Biochemist: The target is the bacterial large ribosomal subunit protein uL24, or one domain of it: MNIKKGDTVVIRRGKDRGSADKPKTGRVLHVFPAKNRLIVEGINLISRHSRPTQTNPKGGIVKKEAPIHRSKVALYCKTCSGPTKISYKIIEDAGGKKSKIRLCRKCGESI

The starting binder is an antibody Fv: VH: EVKLVESEGGLVQPGSSMKFSCTASGFTFSSADMAWVRQVPGKGLEWVANIYAKGGPTDYLDSLKSRFIISRDNAKNILYLQMSSLKSEDTATYYCARLDQWDYFEYWGQGTTLTVSS VL: DIVMTQSQKFMSTSVGDRVSVTCKASQNIDYDLAWYQQKPGQSPKALIYSADERFSGVPDRFTGSGSGTDFTLTINNVQSEDLAYFCQQAYDVPLTFGGGTKLEIK

Predicted starting complex, target first:
């Protein structure tokens, strides 16, 4: 899975999908690579029981994001203000160690 | 109304060069991703190249990358395809197309025919 | 490269029939599939995007379905002008098309 925690994604399928003119976006909170699922801030909210804590001492029922399948989202490029695919640039340091930089295919900027 | 009009096609010999232009109107050309797609006689459609409004690297079908150059003139609203070292397998109808943000070919030109024959 | 296969090159049908045109991807492409119509002497026209969404102005007799590797375009009430249909994947570059399915109207 080429989507990482902290990435911005656009919701392209499902009940949380925005309109064609105003796509719904959100920040990736967590990725489950083995299941091809992720949690997106504000998306796929379900009711859950919450134990009392210092920040929520009464507990009770709260809304929390549930996982969605990666096929329901696409990466969002902030520079392009739109959905994009990734290309990679491989950088090699002086010691021969390689790393990858993710680039927006449409503008060439790092994501 | 979105309108895409390709320049006149032609008959050329193998090894020749040719340049197609596509004049666009009815939308903000400088904000649109554009493409060339060709249709080989008796075969299907084949994507040739993409050029992105935001200036990302152009994408080409690998077999064409050394011989074909996609470019654009945003001031004139013209998309170009420069083709060199033409081969008989390049014989096709070439379409100028506008991509939507999801890489679907939303609008197509009328097509222009290139024939490469000895 | 992602190979798009339309196993039926020709399909015999009659005006008013319901037909299903299939498209298979060589790998999972999620929902990243479009369908195009092409009439004789004309350029392709966009019908369906994202596997099952109609482009603006497309009649509801055209319905897309499927995900992953297997996709179907269903054409209700076939018209005399319904001739050729192509699928296209938008999952990755190179963008690729199926070989097309031509309807032969009896």

What does the site look like?

Structural biologist: Every structure and outcome here is a computer prediction, not a measurement. Antibody residues carry H: or L: for the heavy or light chain and are numbered sequentially along each; unprefixed residues belong to the target.

The site is mostly loops and strongly basic, with Arg12, Arg13, Arg17, Arg70, Lys85, Arg105 and Lys106 around a nonpolar patch of Val10, Ala74 and Pro83. At the start, acidic light-chain residues pair with several of those charges, H:Trp102 lies across Arg12, Ala74 and Pro83, and CDR-H2 meets the loop from Arg105 to Cys107.

Biochemist: The first trial makes the swaps H:Gly55Leu and H:Tyr104Gly. What happens?

Structural biologist: Predicted affinity rises, and both swaps are carried forward. H:Gly55 grazed Lys106 and Cys107, while the leucine grazes Cys107 and Glu109. Removing the H:Tyr104 ring gives up a faint contact with Arg12. Elsewhere, H:Pro57 settles against Lys106 and Cys107, and L:Ser50 moves a hydrogen bond from Arg13 to Arg12, although Lys106 loses its bonds to H:Asp33 and H:Gly56. Neither new residue touches much, so the benefit may be indirect.

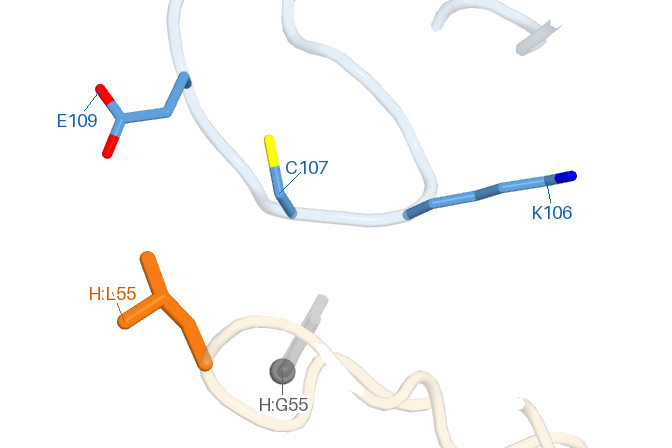
H:Gly55Leu beside Lys106, Cys107 and Glu109, with the old residue gray, the new one orange and the target's residues blue. These views use one predicted model apiece and draw its polar contacts as dashes; the discussion ignores those that don't recur across predictions.

Biochemist: What about H:Asp33Asn with H:Asp103Val?

Structural biologist: Predicted binding is much weaker, and the variant cannot be placed reliably. In the best design so far, H:Asp103 forms a salt bridge with Lys106, and H:Asp33 lies just within reach of it. Neutralizing both probably leaves that lysine without a countercharge.

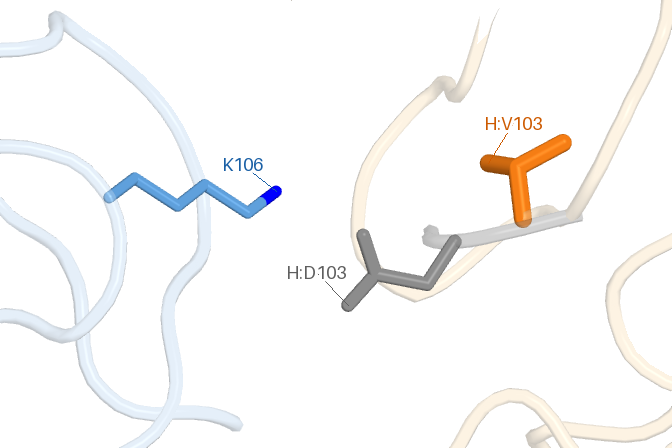
H:Asp103Val near Lys106, with the variant laid onto the earlier design's pose.

Biochemist: And H:Asp103Asn with L:Ser50Thr?

Structural biologist: Predicted affinity falls sharply. Asparagine has aspartate's shape without its charge, and it lets go of Lys106. Threonine keeps the backbone hydrogen bond to Arg13 but loses serine's bond to Arg12. The antibody shifts, and H:Gln101 loses its hydrogen bond to Lys106. H:Asp33 picks up that lysine, apparently without making up the difference.

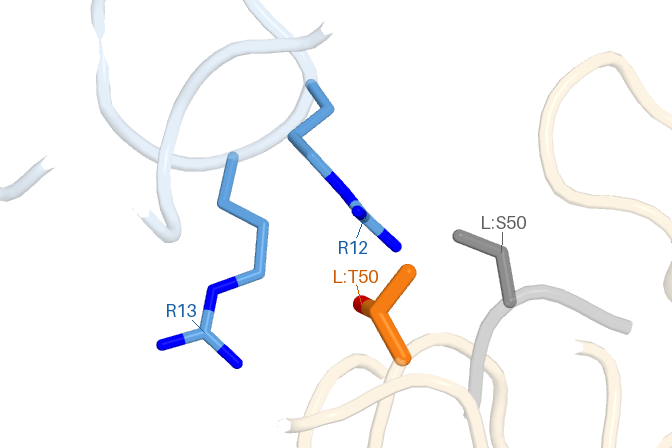
L:Ser50Thr beside Arg12 and Arg13.

Biochemist: How do H:Tyr52Ser and L:Asp32Phe fare?

Structural biologist: They are predicted to diminish binding greatly, and no trustworthy arrangement emerges. H:Tyr52 rested against Arg105 and Lys106, while L:Asp32 bridged Arg12 and Lys85. A bulky, uncharged ring plausibly sits badly between two positive groups, though the swaps are not tested separately.

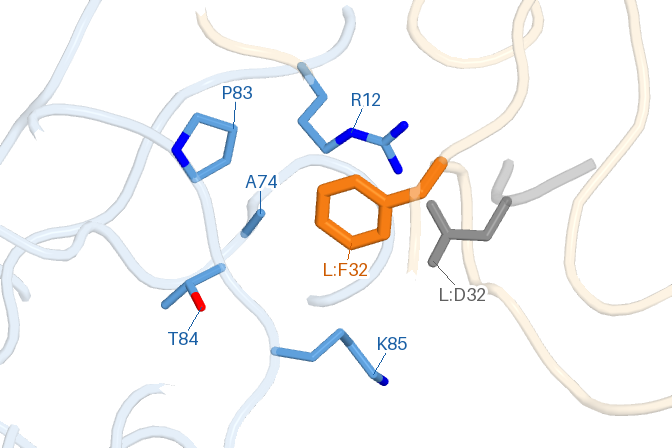
L:Asp32Phe among Arg12, Ala74, Pro83 and Lys85.

Biochemist: What comes of H:Leu55Val, H:Gln101Val and H:Trp102Phe?

Structural biologist: Far weaker predicted binding, again with an uncertain placement. H:Leu55 was peripheral, but H:Gln101 touched Pro83 and hydrogen-bonded through its backbone to Lys106, and H:Trp102 covered Arg12, Ala74 and Pro83. Shrinking both CDR-H3 residues may leave that patch poorly covered.

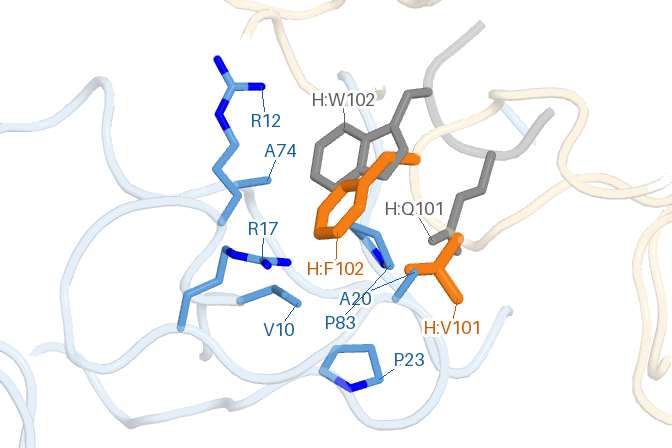
H:Trp102Phe and H:Gln101Val with Val10, Arg12, Ala74 and Pro83.

Biochemist: Take H:Tyr52Phe, H:Leu55Met and L:Tyr31Phe.

Structural biologist: Predicted affinity falls. Each tyrosine loses only a hydroxyl, yet H:Phe52 keeps Lys106 without Arg105, and L:Phe31 leaves Ser71 while gaining a backbone hydrogen bond to Arg12. The methionine finds no lasting partner, and H:Lys54 comes away from Cys80 and Cys107. These scattered losses seem to outweigh new contacts with Val10 and Arg17.

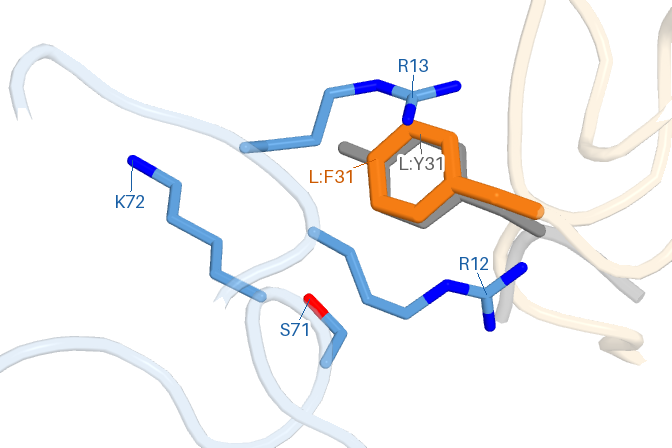
L:Tyr31Phe beside Arg12, Arg13, Ser71 and Lys72.

Biochemist: What do H:Leu55Val, L:Asp32Glu and L:Ala90Ser do?

Structural biologist: They are predicted to diminish binding. Glutamate preserves the salt bridges to Arg12 and Lys85, and L:Ser90 gains a backbone hydrogen bond to Lys85, so those contacts do not explain it. The cost may lie farther away: H:Val55 drifts off the target, H:Lys54 leaves Cys80 and Cys107, and L:Tyr31 leaves Ser71.

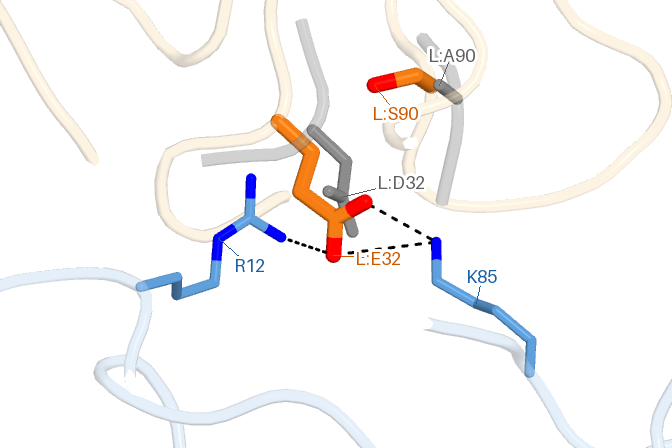
L:Asp32Glu and L:Ala90Ser near Arg12 and Lys85.

Biochemist: How about H:Pro57Leu, L:Ser50Asp and L:Glu53Arg?

Structural biologist: Together they are predicted to boost binding, and this becomes the best design so far. Where L:Ser50 offered only hydrogen bonds, aspartate forms salt bridges with Arg12, Arg13 and Arg17. L:Arg53 gives up glutamate's bridge to Arg17 and brings a like charge close to it, but lies along Arg17, Ser19 and Ala20 and hydrogen-bonds to the backbone of Gly18 and Ser19. The new aspartate may offset that repulsion.

H:Leu57 keeps proline's contact with Cys107 but not Lys106. Meanwhile H:Leu55 closes on Cys107, H:Gln101 bonds to the Ser81 backbone, and H:Trp102 reaches Val10. No single swap can take the credit.

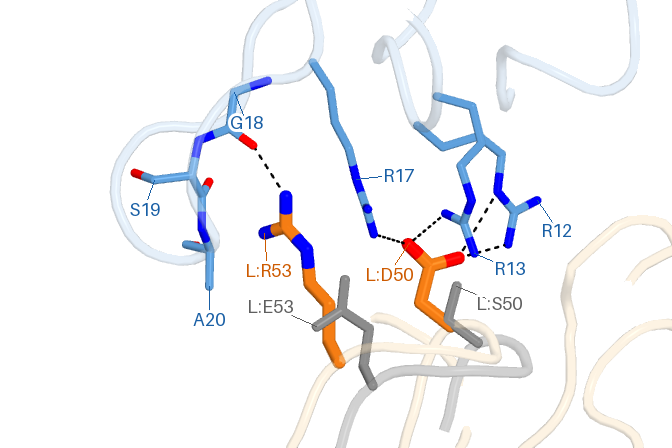
L:Glu53Arg and L:Ser50Asp with Arg12, Arg13 and the stretch from Arg17 to Ala20.

Biochemist: On that design, what follows from H:Tyr52Pro, H:Asp103Asn and L:Asp92Glu?

Structural biologist: Predicted binding is weaker. Proline and asparagine only skim Lys106, which previously had a ring against it and a salt bridge. L:Asp92 paired with Arg105, but the longer glutamate does not, suggesting that reach matters as well as charge. H:Asp59 takes over that arginine.

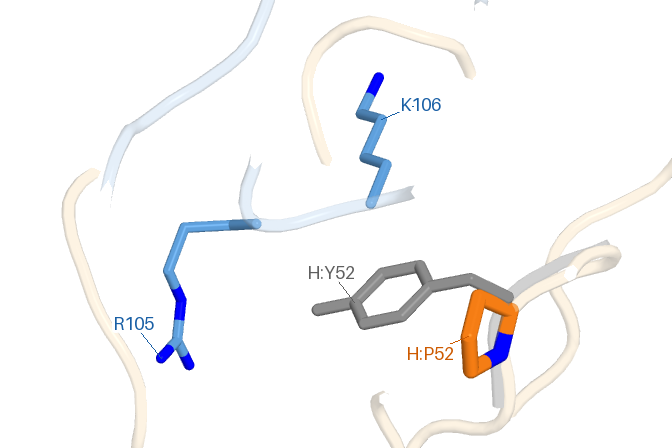
H:Tyr52Pro beside Arg105 and Lys106.

Biochemist: And H:Leu57Pro, L:Asp32Asn and L:Arg53Glu?

Structural biologist: Predicted affinity falls a long way. The two reversions restore proline's contact with Lys106 and glutamate's bridge to Arg17, but surrender the hold on Gly18 through Ala20. L:Asn32 offers just a hydrogen bond to Arg12 in place of salt bridges to Arg12 and Lys85. Either light-chain loss could contribute.

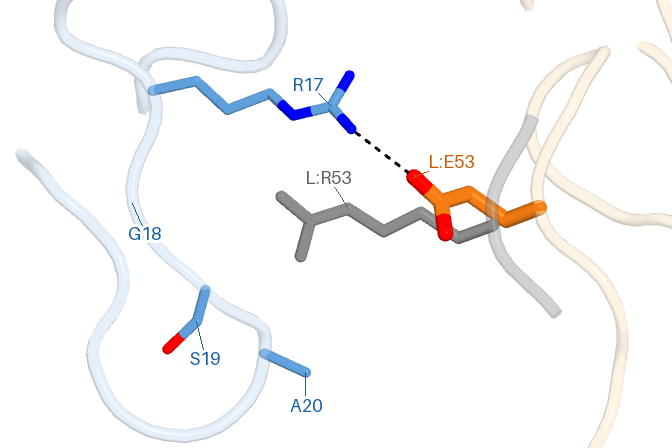
L:Arg53Glu alongside Arg17, Gly18, Ser19 and Ala20.

Biochemist: What is the result of H:Asp33Asn, H:Tyr52Ala and L:Val93Ile?

Structural biologist: Predicted binding is essentially unchanged, so the swaps are not kept. H:Asn33 and L:Ile93 only brush Lys106 and Arg105, respectively, as their predecessors did. Alanine gives up most of tyrosine's contact with Lys106, which suggests the ring is dispensable in this setting.

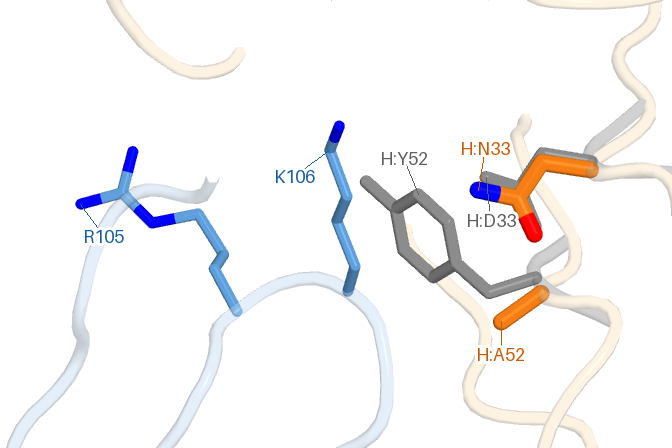
H:Tyr52Ala and H:Asp33Asn near Arg105 and Lys106.

Biochemist: Consider H:Asp103Glu, L:Asn28Ile and L:Arg53Lys.

Structural biologist: That set is predicted to diminish binding, although every charge is conserved. H:Glu103 touches Lys106 without the salt bridge. L:Lys53 sits near the positive Arg13 and Arg17 but lacks arginine's bonds to the loop backbone, perhaps because an amine cannot span what a broad guanidinium group can. L:Ile28, like the asparagine, hardly meets Arg70.

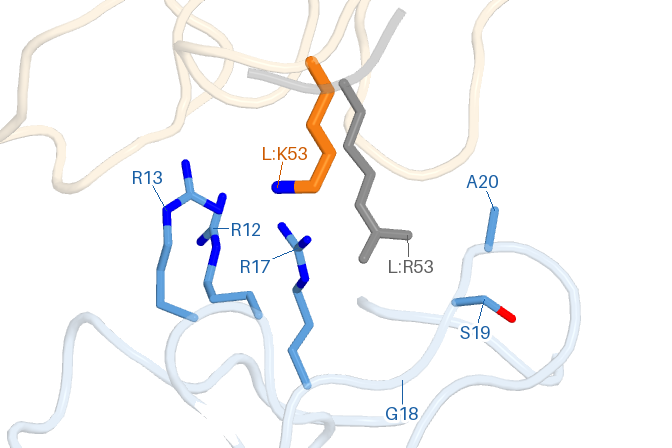
L:Arg53Lys with Arg13, Arg17, Gly18, Ser19 and Ala20.

Biochemist: What happens with L:Asp50Leu and L:Asp52Glu?

Structural biologist: There is a steep fall in predicted affinity. Leucine merely leans on Arg12, where aspartate paired with Arg12, Arg13 and Arg17. L:Glu52 retains the bridges to Arg13 and Arg17, so the likelier cause is the missing charge within that arginine cluster.

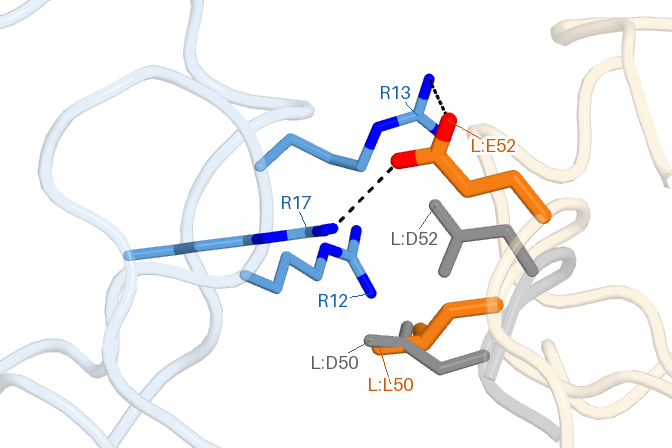
L:Asp50Leu and L:Asp52Glu among Arg12, Arg13 and Arg17.

Biochemist: And with H:Tyr52Asp and H:Asp59Arg?

Structural biologist: Predicted binding is far weaker. H:Asp52 touches Lys106, as tyrosine did, without forming a salt bridge. H:Asp59 was at the fringe of Arg105; the arginine presses against it and bonds to its backbone. Repulsion between them, or the cost of stripping water from an unpaired aspartate, may outweigh that bond.

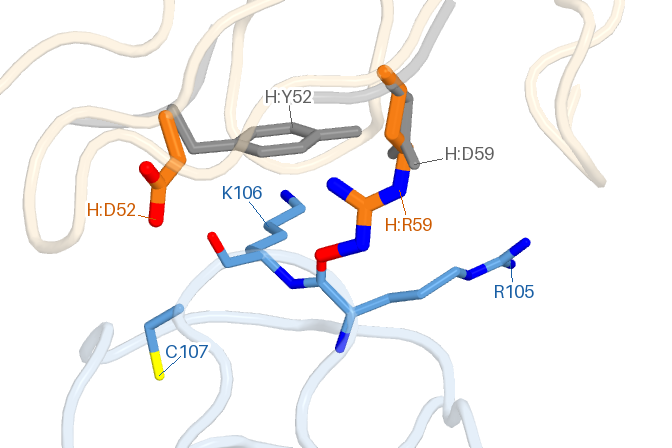
H:Tyr52Asp and H:Asp59Arg beside Arg105, Lys106 and Cys107.

Biochemist: How does the trial of H:Trp102Phe, L:Tyr31Gly and L:Arg53Glu turn out?

Structural biologist: It is predicted to diminish binding severely. Phenylalanine reaches Arg12 and Pro83 but misses Val10 and Ala74. Glycine removes the ring that lay against Arg12, Arg13 and Ser71, offering only a backbone bond to Arg13. L:Glu53 pairs with Arg17 but releases the loop backbone, and H:Asp33 displaces H:Asp103 as the partner of Lys106. The combined loss of contact surface is a plausible cause.

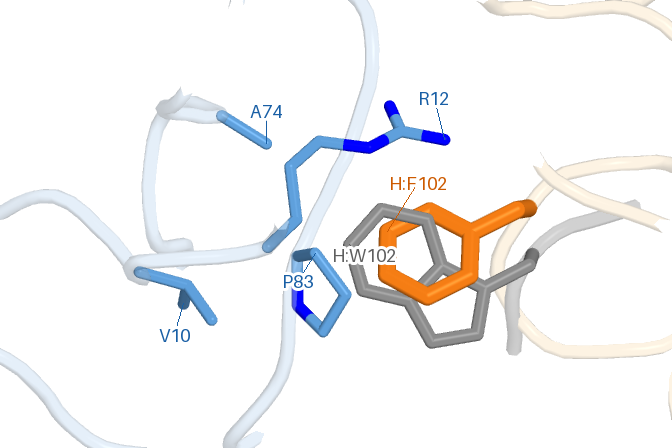
H:Trp102Phe with Val10, Arg12, Ala74 and Pro83.

Biochemist: What if H:Trp102Phe and L:Arg53Glu come with L:Tyr91Asp instead?

Structural biologist: Predicted affinity again falls sharply. L:Asp91 gains a salt bridge to Lys85, which tyrosine scarcely reached, but the same contacts with Val10, Ala74 and Gly18 through Ala20 disappear. With L:Tyr31 retained this time, suspicion rests on the two shared swaps, without separating them.

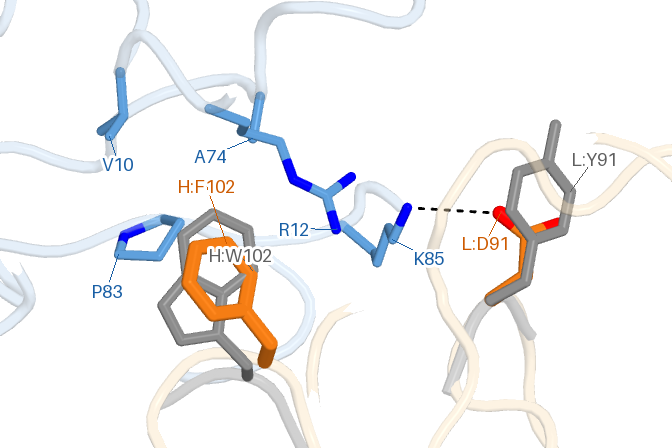
H:Trp102Phe and L:Tyr91Asp with Val10, Arg12, Ala74, Pro83 and Lys85.

Biochemist: What about H:Tyr52Gly, L:Tyr31Phe and L:Asp32Tyr?

Structural biologist: Predicted binding is much weaker. H:Gly52 leaves Lys106, and L:Phe31 keeps the ring contacts but loses the backbone bond to Arg12. L:Tyr32 lies against Arg12 and Lys85 without balancing their charge. H:Asp103 turns from Lys106 to Lys85, perhaps to compensate, and L:Asp30 loses Arg70 and Ser71.

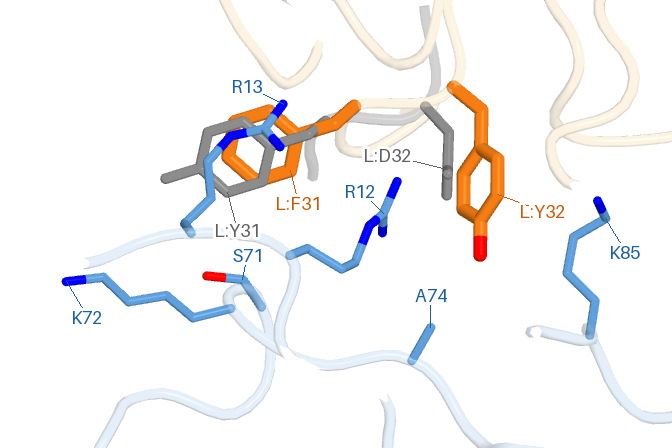
L:Tyr31Phe and L:Asp32Tyr near Arg12, Arg13, Ser71 and Lys85.

Biochemist: And L:Asp32Met with L:Arg53Leu?

Structural biologist: Predicted affinity falls. Methionine touches Arg12 and leucine touches Arg17, but these nonpolar side chains cannot reproduce aspartate's salt bridges or arginine's hydrogen bonds. H:Asp103 again moves from Lys106 to Lys85, consistent with Lys85 drawing in a replacement acid.

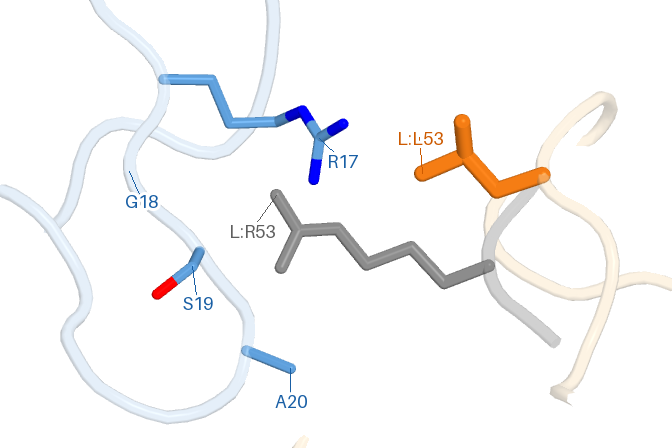
L:Arg53Leu alongside Arg17, Gly18, Ser19 and Ala20.

Biochemist: Which design is best overall?

Structural biologist: The one from the eighth trial, carrying H:Gly55Leu, H:Pro57Leu, H:Tyr104Gly, L:Ser50Asp and L:Glu53Arg. Its predicted binding is much stronger than the starting design's, and its interface is modelled with confidence.

Its sequence is: VH: EVKLVESEGGLVQPGSSMKFSCTASGFTFSSADMAWVRQVPGKGLEWVANIYAKLGLTDYLDSLKSRFIISRDNAKNILYLQMSSLKSEDTATYYCARLDQWDGFEYWGQGTTLTVSS VL: DIVMTQSQKFMSTSVGDRVSVTCKASQNIDYDLAWYQQKPGQSPKALIYDADRRFSGVPDRFTGSGSGTDFTLTINNVQSEDLAYFCQQAYDVPLTFGGGTKLEIK

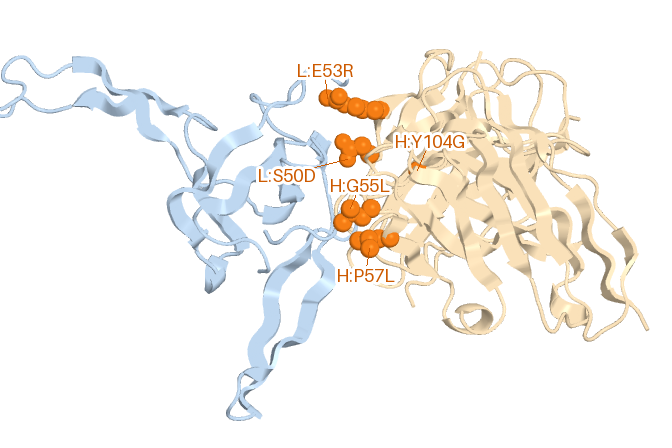
The whole final complex, with the target pale blue, the binder pale orange and the side chains that differ from the start as orange spheres.

Biochemist: So what does this target want from a binder?

Structural biologist: The swaps always came in groups, so each position's role is an inference. Above all, the predictions favor short, well-placed acids: L:Asp50 among Arg12, Arg13 and Arg17, L:Asp32 between Arg12 and Lys85, and H:Asp103 at Lys106. L:Asp30, L:Asp52 and L:Asp92 add surrounding salt bridges.

They also favor large aromatics, with H:Trp102 over Val10, Ala74 and Pro83, and L:Tyr31 against Arg12, Arg13 and Ser71. Long hydrogen-bond donors suit the target's backbone: H:Gln101 at Ser81 and, despite its charge, L:Arg53 at Gly18 and Ser19. H:Leu55 and H:Leu57 give nonpolar cover to Cys107, while H:Asp33, H:Tyr52 and L:Val93 tolerate at least some change.

The predictions disfavor neutralizing the central aspartates, shrinking the tryptophan or setting an arginine against Arg105. Even swaps that conserve charge deserve caution, since glutamate for H:Asp103 or L:Asp92, and lysine for L:Arg53, lose the modelled bonds that the favored side chains make.